# Side-chain changes in a minibinder against a FeoA-like protein

The target is the ferrous iron transporter FeoA-like domain-containing protein from Sutterellaceae.

Target sequence: MTEPRQIRTLATLDLNEPATVARMKLPEAEVSRLSDLGMRIGSTVRVLQASEGEPLLVAVGDGRIGVNFAVAQKIYVY

Starting binder sequence: SRERRRELEREWDRLAIEAFKQYLQAEREGKTKAGIPFPVNVEGVLASVEKYPVAGNYSYKPPPSFPALLQ

In silico complex, binder last:
Amino acid sequence: MTEPRQIRTLATLDLNEPATVARMKLPEAEVSRLSDLGMRIGSTVRVLQASEGEPLLVAVGDGRIGVNFAVAQKIYVY
Amino acid sequence: SRERRRELEREWDRLAIEAFKQYLQAEREGKTKAGIPFPVNVEGVLASVEKYPVAGNYSYKPPPSFPALLQ
């Protein structure tokens, strides 16, 4: 099955590749927590460190935050 | 200057990466307090590493803007 390459997740970005958050398919509490740390729909993000199955280190604005791999798979970027 | 701002941002990235790697290493070795829920600011991650010194003292609070760091 071949899918069009349109929407990616935070978990699939290359290191230092800038992207814009389009959607978060997460519970409201988690979305609110990410917003408090500076990550919202429309934020520009970059992945600074990632390893298979481990939390990602993400740059957003002036902040550098850790994001669990499962959460990153539900944050859609373009 | 724009060059200085980019240099500060690169330095911030390097410090954050180092802190994050120390946290992950400590977690693999069982040296962290009961797991810190993500998402979390990197500064908070370093504070939870009981057996590691807070190397580099990354307790920056990111300012609302870069100008405060450049003044």

The structures and binding effects described here, however plausible, are computed predictions and have not been measured.

## The C-terminal loop, helix 1 and strand 1

The predicted binding outcome for Phe66Tyr, with the starting design as the baseline, is a wash. Neither ring makes a lasting target contact from this binder loop, so the added hydroxyl appears to have no partner. The change is not kept.

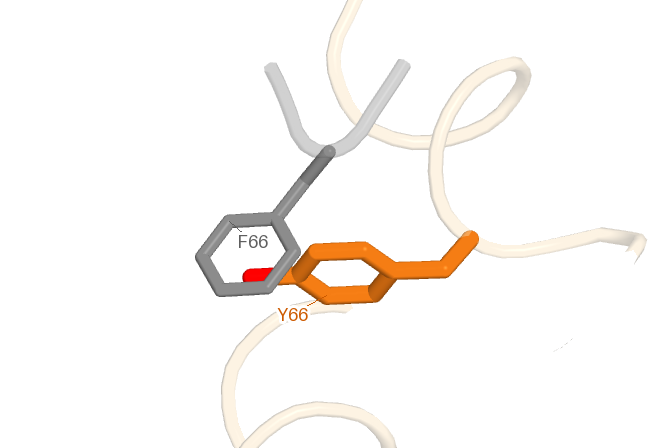
Phe66Tyr, with the old side chain gray and the new one orange; target residues, blue in the close-ups, are too distant to appear here. Throughout, dashed lines are the polar contacts of just the one model drawn; the text goes by what most predictions agree on, which may be fewer bonds.

Asp13Phe is predicted to weaken binding greatly. In binder helix 1, Asp13 forms salt bridges with target Arg46 and Arg64 and rests against Leu48. The variant cannot be placed reliably on the target, plausibly because a neutral ring cannot balance the two arginines as a carboxylate does.

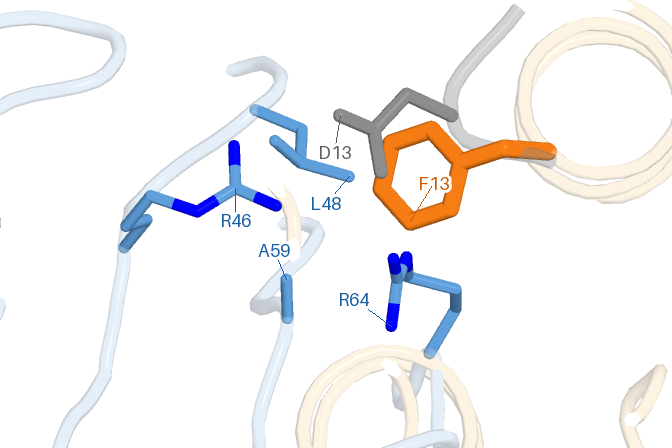
Asp13Phe, with target Arg46, Leu48, Ala59 and Arg64.

Modeled next is Phe20Tyr + Phe38Leu, which appears to impair binding. In the baseline, Phe20 of helix 1 covers target Gln49, Pro55, Leu56 and Leu57, while Phe38 of strand 1 meets target Pro55 and Gly66 through Asn68. The variant's placement is uncertain. Burying a hydroxyl in a largely nonpolar patch could be costly, but the two changes are not tested separately.

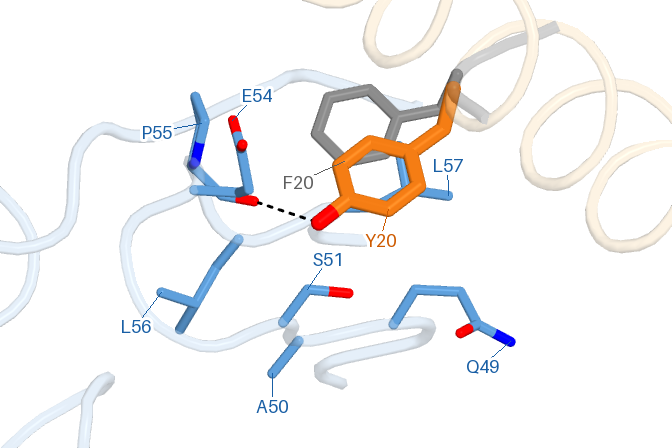
Phe20Tyr, with target residues including Gln49, Pro55, Leu56 and Leu57.

## Strand 1 and the contact with target Glu54

Against the baseline, the computed outcome for Arg28Val + Val42Leu is a loss. Binder Arg28, in helix 1, forms a salt bridge with target Glu54, and Val42, in strand 1, holds target Arg64 through packing and a backbone hydrogen bond. In the variant the binder shifts and neither new residue keeps a steady contact, so either loss could contribute.

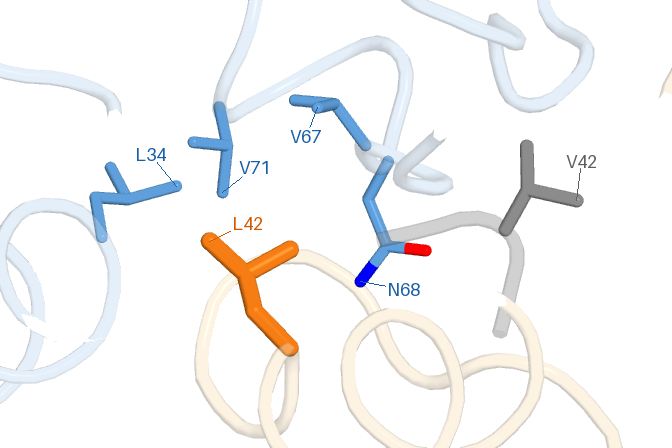
Val42Leu, with target Leu34, Val67, Asn68 and Val71.

Arg28His is expected to leave binding about as it is. The histidine exchanges the salt bridge with target Glu54 for a hydrogen bond to the same residue, suggesting that a full positive charge is unnecessary here. The baseline retains arginine.

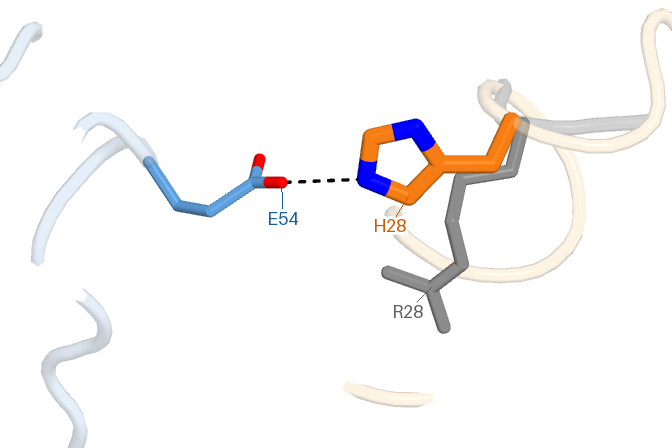
Arg28His, with target Glu54.

When Pro39Val + Val40Tyr is modeled, binding appears essentially unaffected. Originally, binder Pro39 lies against target Arg33, Leu34 and Leu37, and binder Val40 pairs its backbone with target Gly66. After a shift in pose, Val39 touches target Leu37 and Ile65, and Tyr40 packs and pairs with target Arg64. Binder Phe38 takes over the bond to Gly66, gaining target Leu57 but losing Pro55 and Asn68. Strand 1 seems to trade one pairing for a comparable one, and the changes are not adopted.

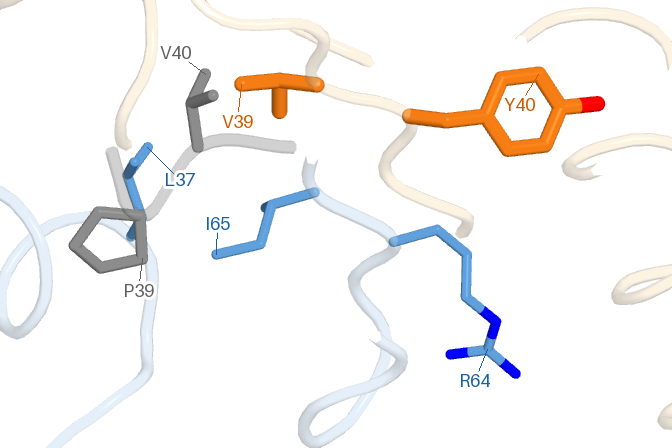
Pro39Val + Val40Tyr, with target Leu37, Arg64 and Ile65.

## The binding faces of helix 1 and strand 1

For Glu9Gln, the predicted outcome relative to the baseline is a draw. Both side chains only graze target Arg64 from helix 1, which may explain why removing this charge matters little. Glutamate stays.

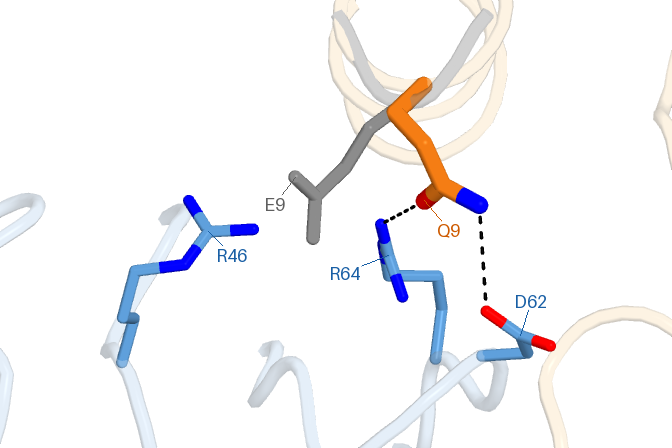
Glu9Gln, with target Arg46, Asp62 and Arg64.

What Ala16Ile + Phe20Val does to predicted binding is weaken it severely. Binder Ala16 fits against target Arg64, one helical turn from the Phe20 ring on target Pro55 and Leu57. No dependable arrangement emerges for the variant. Crowding at position 16, lost packing at position 20 and the lower helix propensity of β-branched residues are all possible causes.

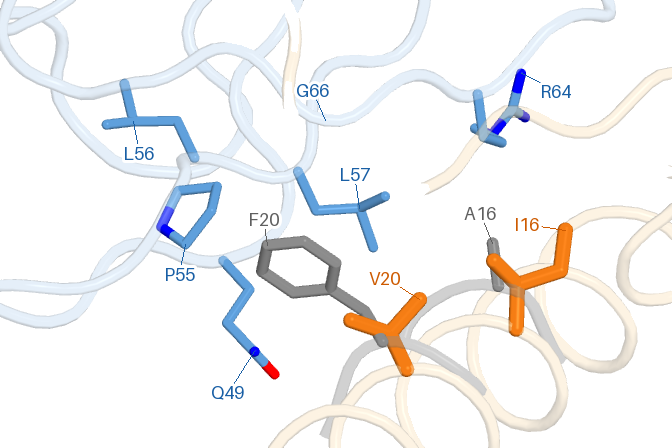
Ala16Ile + Phe20Val, with target Gln49, Pro55, Leu56, Leu57, Arg64 and Gly66.

The model of Asp13Tyr indicates greatly impaired binding. The binder gives up its salt bridges from this position to target Arg46 and Arg64 and has no well-defined position on the target. Tyrosine fares much as phenylalanine does, so a hydroxyl on the ring is apparently no substitute for a compact, negatively charged group.

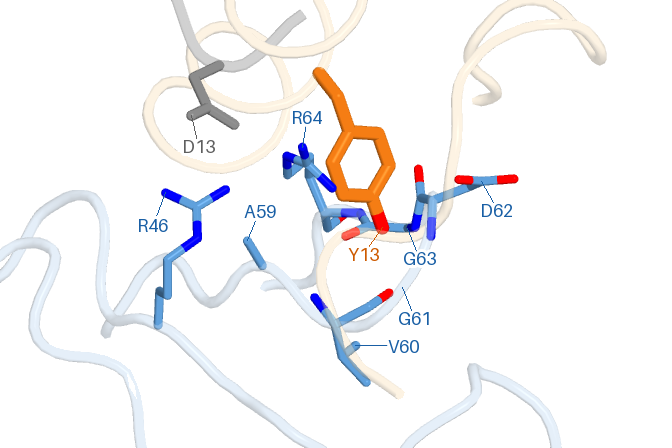
Asp13Tyr, with target Arg46 and Ala59 through Arg64.

The computed result for Trp12Asp + Ile17Trp, compared with the baseline, is a large loss. In helix 1, Trp12 lies against target Arg64, and Ile17 against target Leu48 and Leu57. The new complex is too uncertain to assign contacts. Aspartate removes a broad packing surface and tryptophan may be too bulky for the leucine patch, but neither can be singled out.

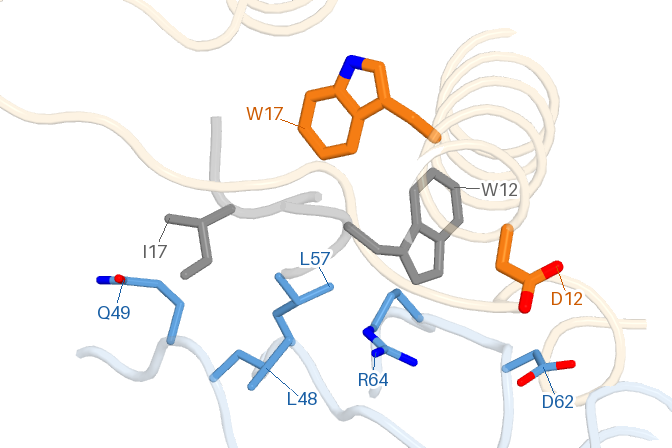
Trp12Asp + Ile17Trp, with target Leu48, Gln49, Leu57, Asp62 and Arg64.

Phe38Val + Asn41Gln leaves predicted binding roughly unchanged. In strand 1, position 38 loses its packing around target Pro55 and Gly66, and position 41 its faint contacts with target Leu37, Arg64 and Ile65. The binder moves, withdrawing its Pro39 from target Leu34 and Leu37, while its Tyr52 reaches target Arg33 and Leu37 and its Tyr58 reaches target Pro55. These contacts may compensate, but the pair is not carried forward.

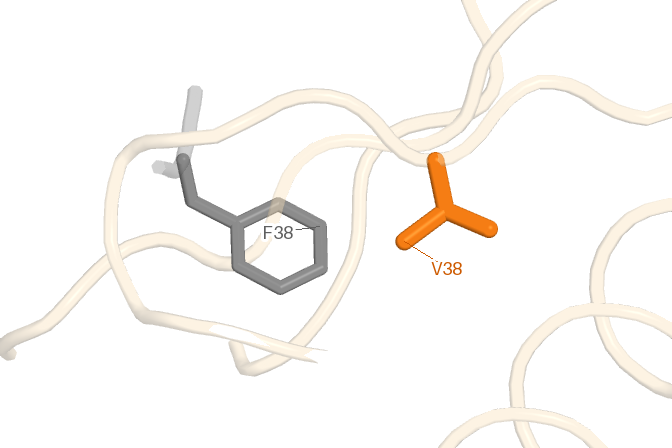
Phe38Val, with no target residue near enough to be drawn.

Ala16Gly, as modeled, appears to impair binding. The binder's alanine methyl rests on target Arg64, whereas glycine only brushes target Leu57. Lost packing and a more flexible helix are both reasonable explanations, and the starting design remains the baseline.

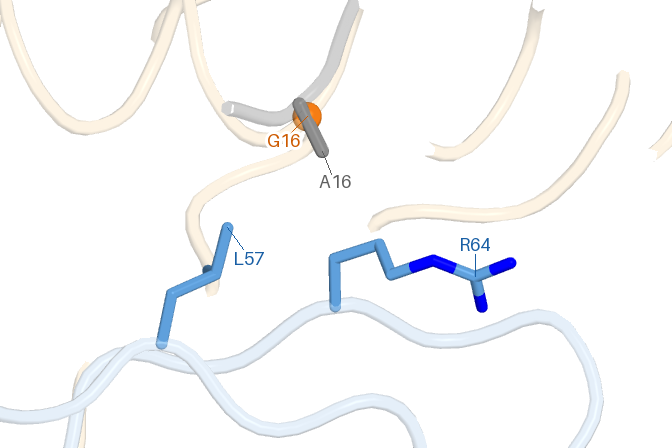
Ala16Gly, with target Leu57 and Arg64.

## Around target Asp62 and Arg33

The predicted binding outcome for Trp12Tyr + Tyr52Asp, set against the baseline, is a gain. Binder Tyr12 preserves the packing against target Arg64 and adds a hydrogen bond to the backbone of target Asp62. In a binder loop where Tyr52 has no stable contact, Asp52 touches target Arg33 and forms a salt bridge with it.

The pose also shifts. Binder Ala55 and Gly56 reach target Arg33 and Asn68, respectively, binder Phe20 exchanges target Gln49 and Leu56 for Gly66, and binder Phe38 leaves target Pro55. Either new polar interaction, or the rearrangement, could account for the gain. Both changes enter the baseline.

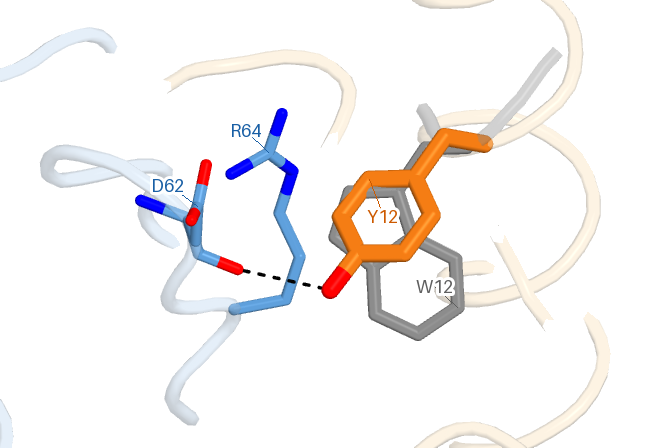
Trp12Tyr, with target Asp62 and Arg64.

Asp13Gln + Leu70Tyr is predicted to weaken binding sharply. In the new baseline, binder Asp13 still bridges target Arg46 and Arg64, while loop residue Leu70 contacts target Gly61 and Asp62, with a backbone hydrogen bond to the latter. The variant yields no trustworthy pose. Loss of charge would fit every replacement tried at position 13, although Tyr70 may also contribute here.

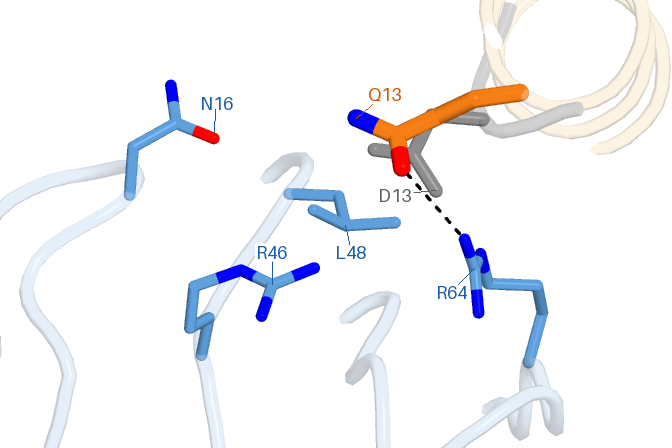
Asp13Gln, with target Asn16, Arg46, Leu48 and Arg64.

## Strand 3 and binder position 12

The change modeled in this case is Tyr60Val, and it appears to enhance binding. In binder strand 3, valine keeps the tyrosine's packing and backbone hydrogen bond with target Arg64 and also reaches target Leu57. Elsewhere, binder Phe20 regains target Leu56 and binder Lys21 meets target Gln49, while Asp52 loses its packing against target Arg33. A compact, β-branched residue probably suits both the strand and the nearby leucine. Val60 joins the baseline.

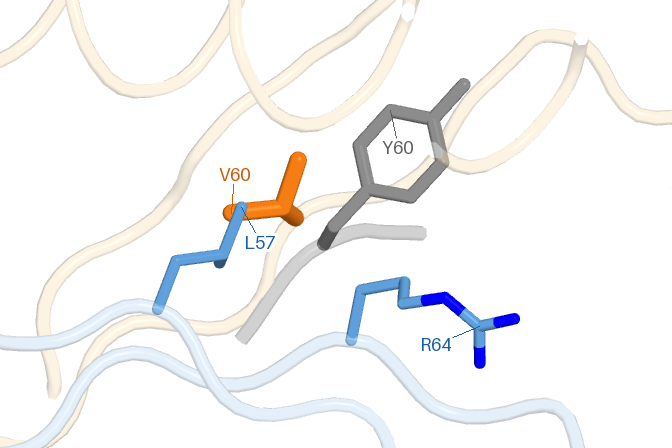
Tyr60Val, with target Leu57 and Arg64.

With that baseline as the comparison, the computed outcome for Tyr12Arg + Asn57Ile is a gain. In strand 3, Asn57 only skims the target, whereas Ile57 settles against target helix residues Glu30, Arg33 and Leu34, plausibly burying more nonpolar surface. Binder Arg12 keeps the hydrogen bond to the target Asp62 backbone and lies against Asp62 and Arg64, although the latter brings a like charge close.

Binder Ser59 gains target Leu37, binder Gly56 pairs with the backbone of target Asn68, and binder Ala55 moves from target Arg33 to Glu30. Binder Glu9 loses a salt bridge to target Arg64, and Phe20 again leaves target Leu56. The two changes cannot be credited separately, and both are kept.

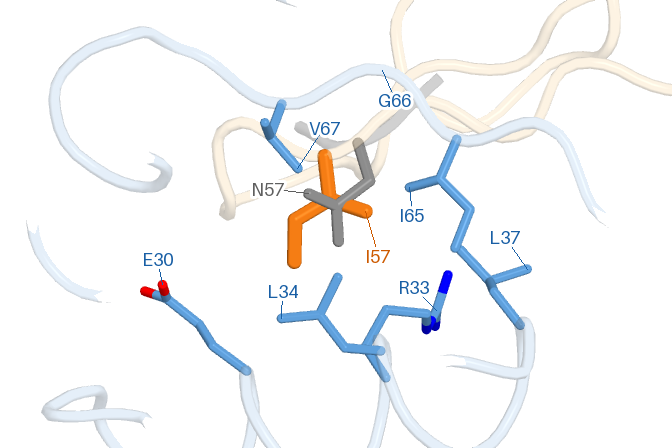
Asn57Ile, with target residues including Glu30, Arg33, Leu34 and Leu37.

## The interface as a whole

The best design carries Trp12Arg + Tyr52Asp + Asn57Ile + Tyr60Val. It is predicted to bind far better than the start, through a confidently modeled interface.

Final binder sequence: SRERRRELERERDRLAIEAFKQYLQAEREGKTKAGIPFPVNVEGVLASVEKDPVAGIYSVKPPPSFPALLQ

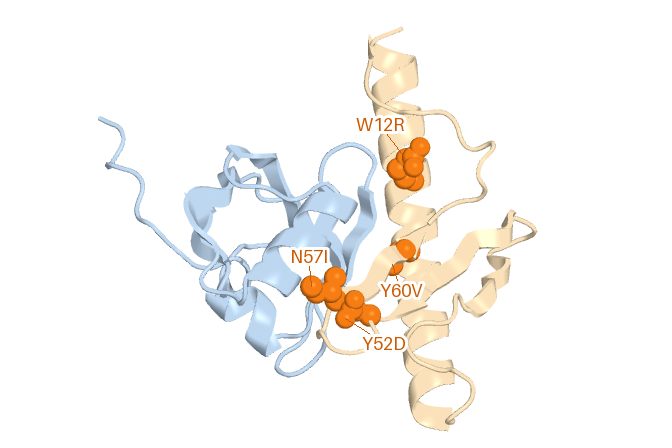
The whole final complex, with the target pale blue, the binder pale orange and the side chains that differ from the start as orange spheres.

The predictions favor a binder helix with aspartate at position 13 to bridge target Arg46 and Arg64, alanine at 16 against Arg64, and nonpolar Ile17, Phe20 and Leu24 over target Leu48, Pro55 and Leu57. At binder position 12, the favored designs carry a large hydrogen-bond donor that reaches the target Asp62 backbone.

They also favor backbone pairing with target Arg64, Gly66 and Asn68, supplied in the best design by binder Val60, Tyr58 and Gly56, with strand 3 taking over from strand 1. Branched nonpolar side chains at binder positions 57 and 60, and an acid at 52 facing target Arg33, accompany this arrangement.

The single changes tried at binder positions 9, 28 and 66 make little predicted difference. The models argue most clearly against an aromatic residue at 13 or glycine at 16. On the weaker evidence of paired changes, they also discourage a neutral amide at 13, extra bulk at 16 or 17, and replacing Phe20.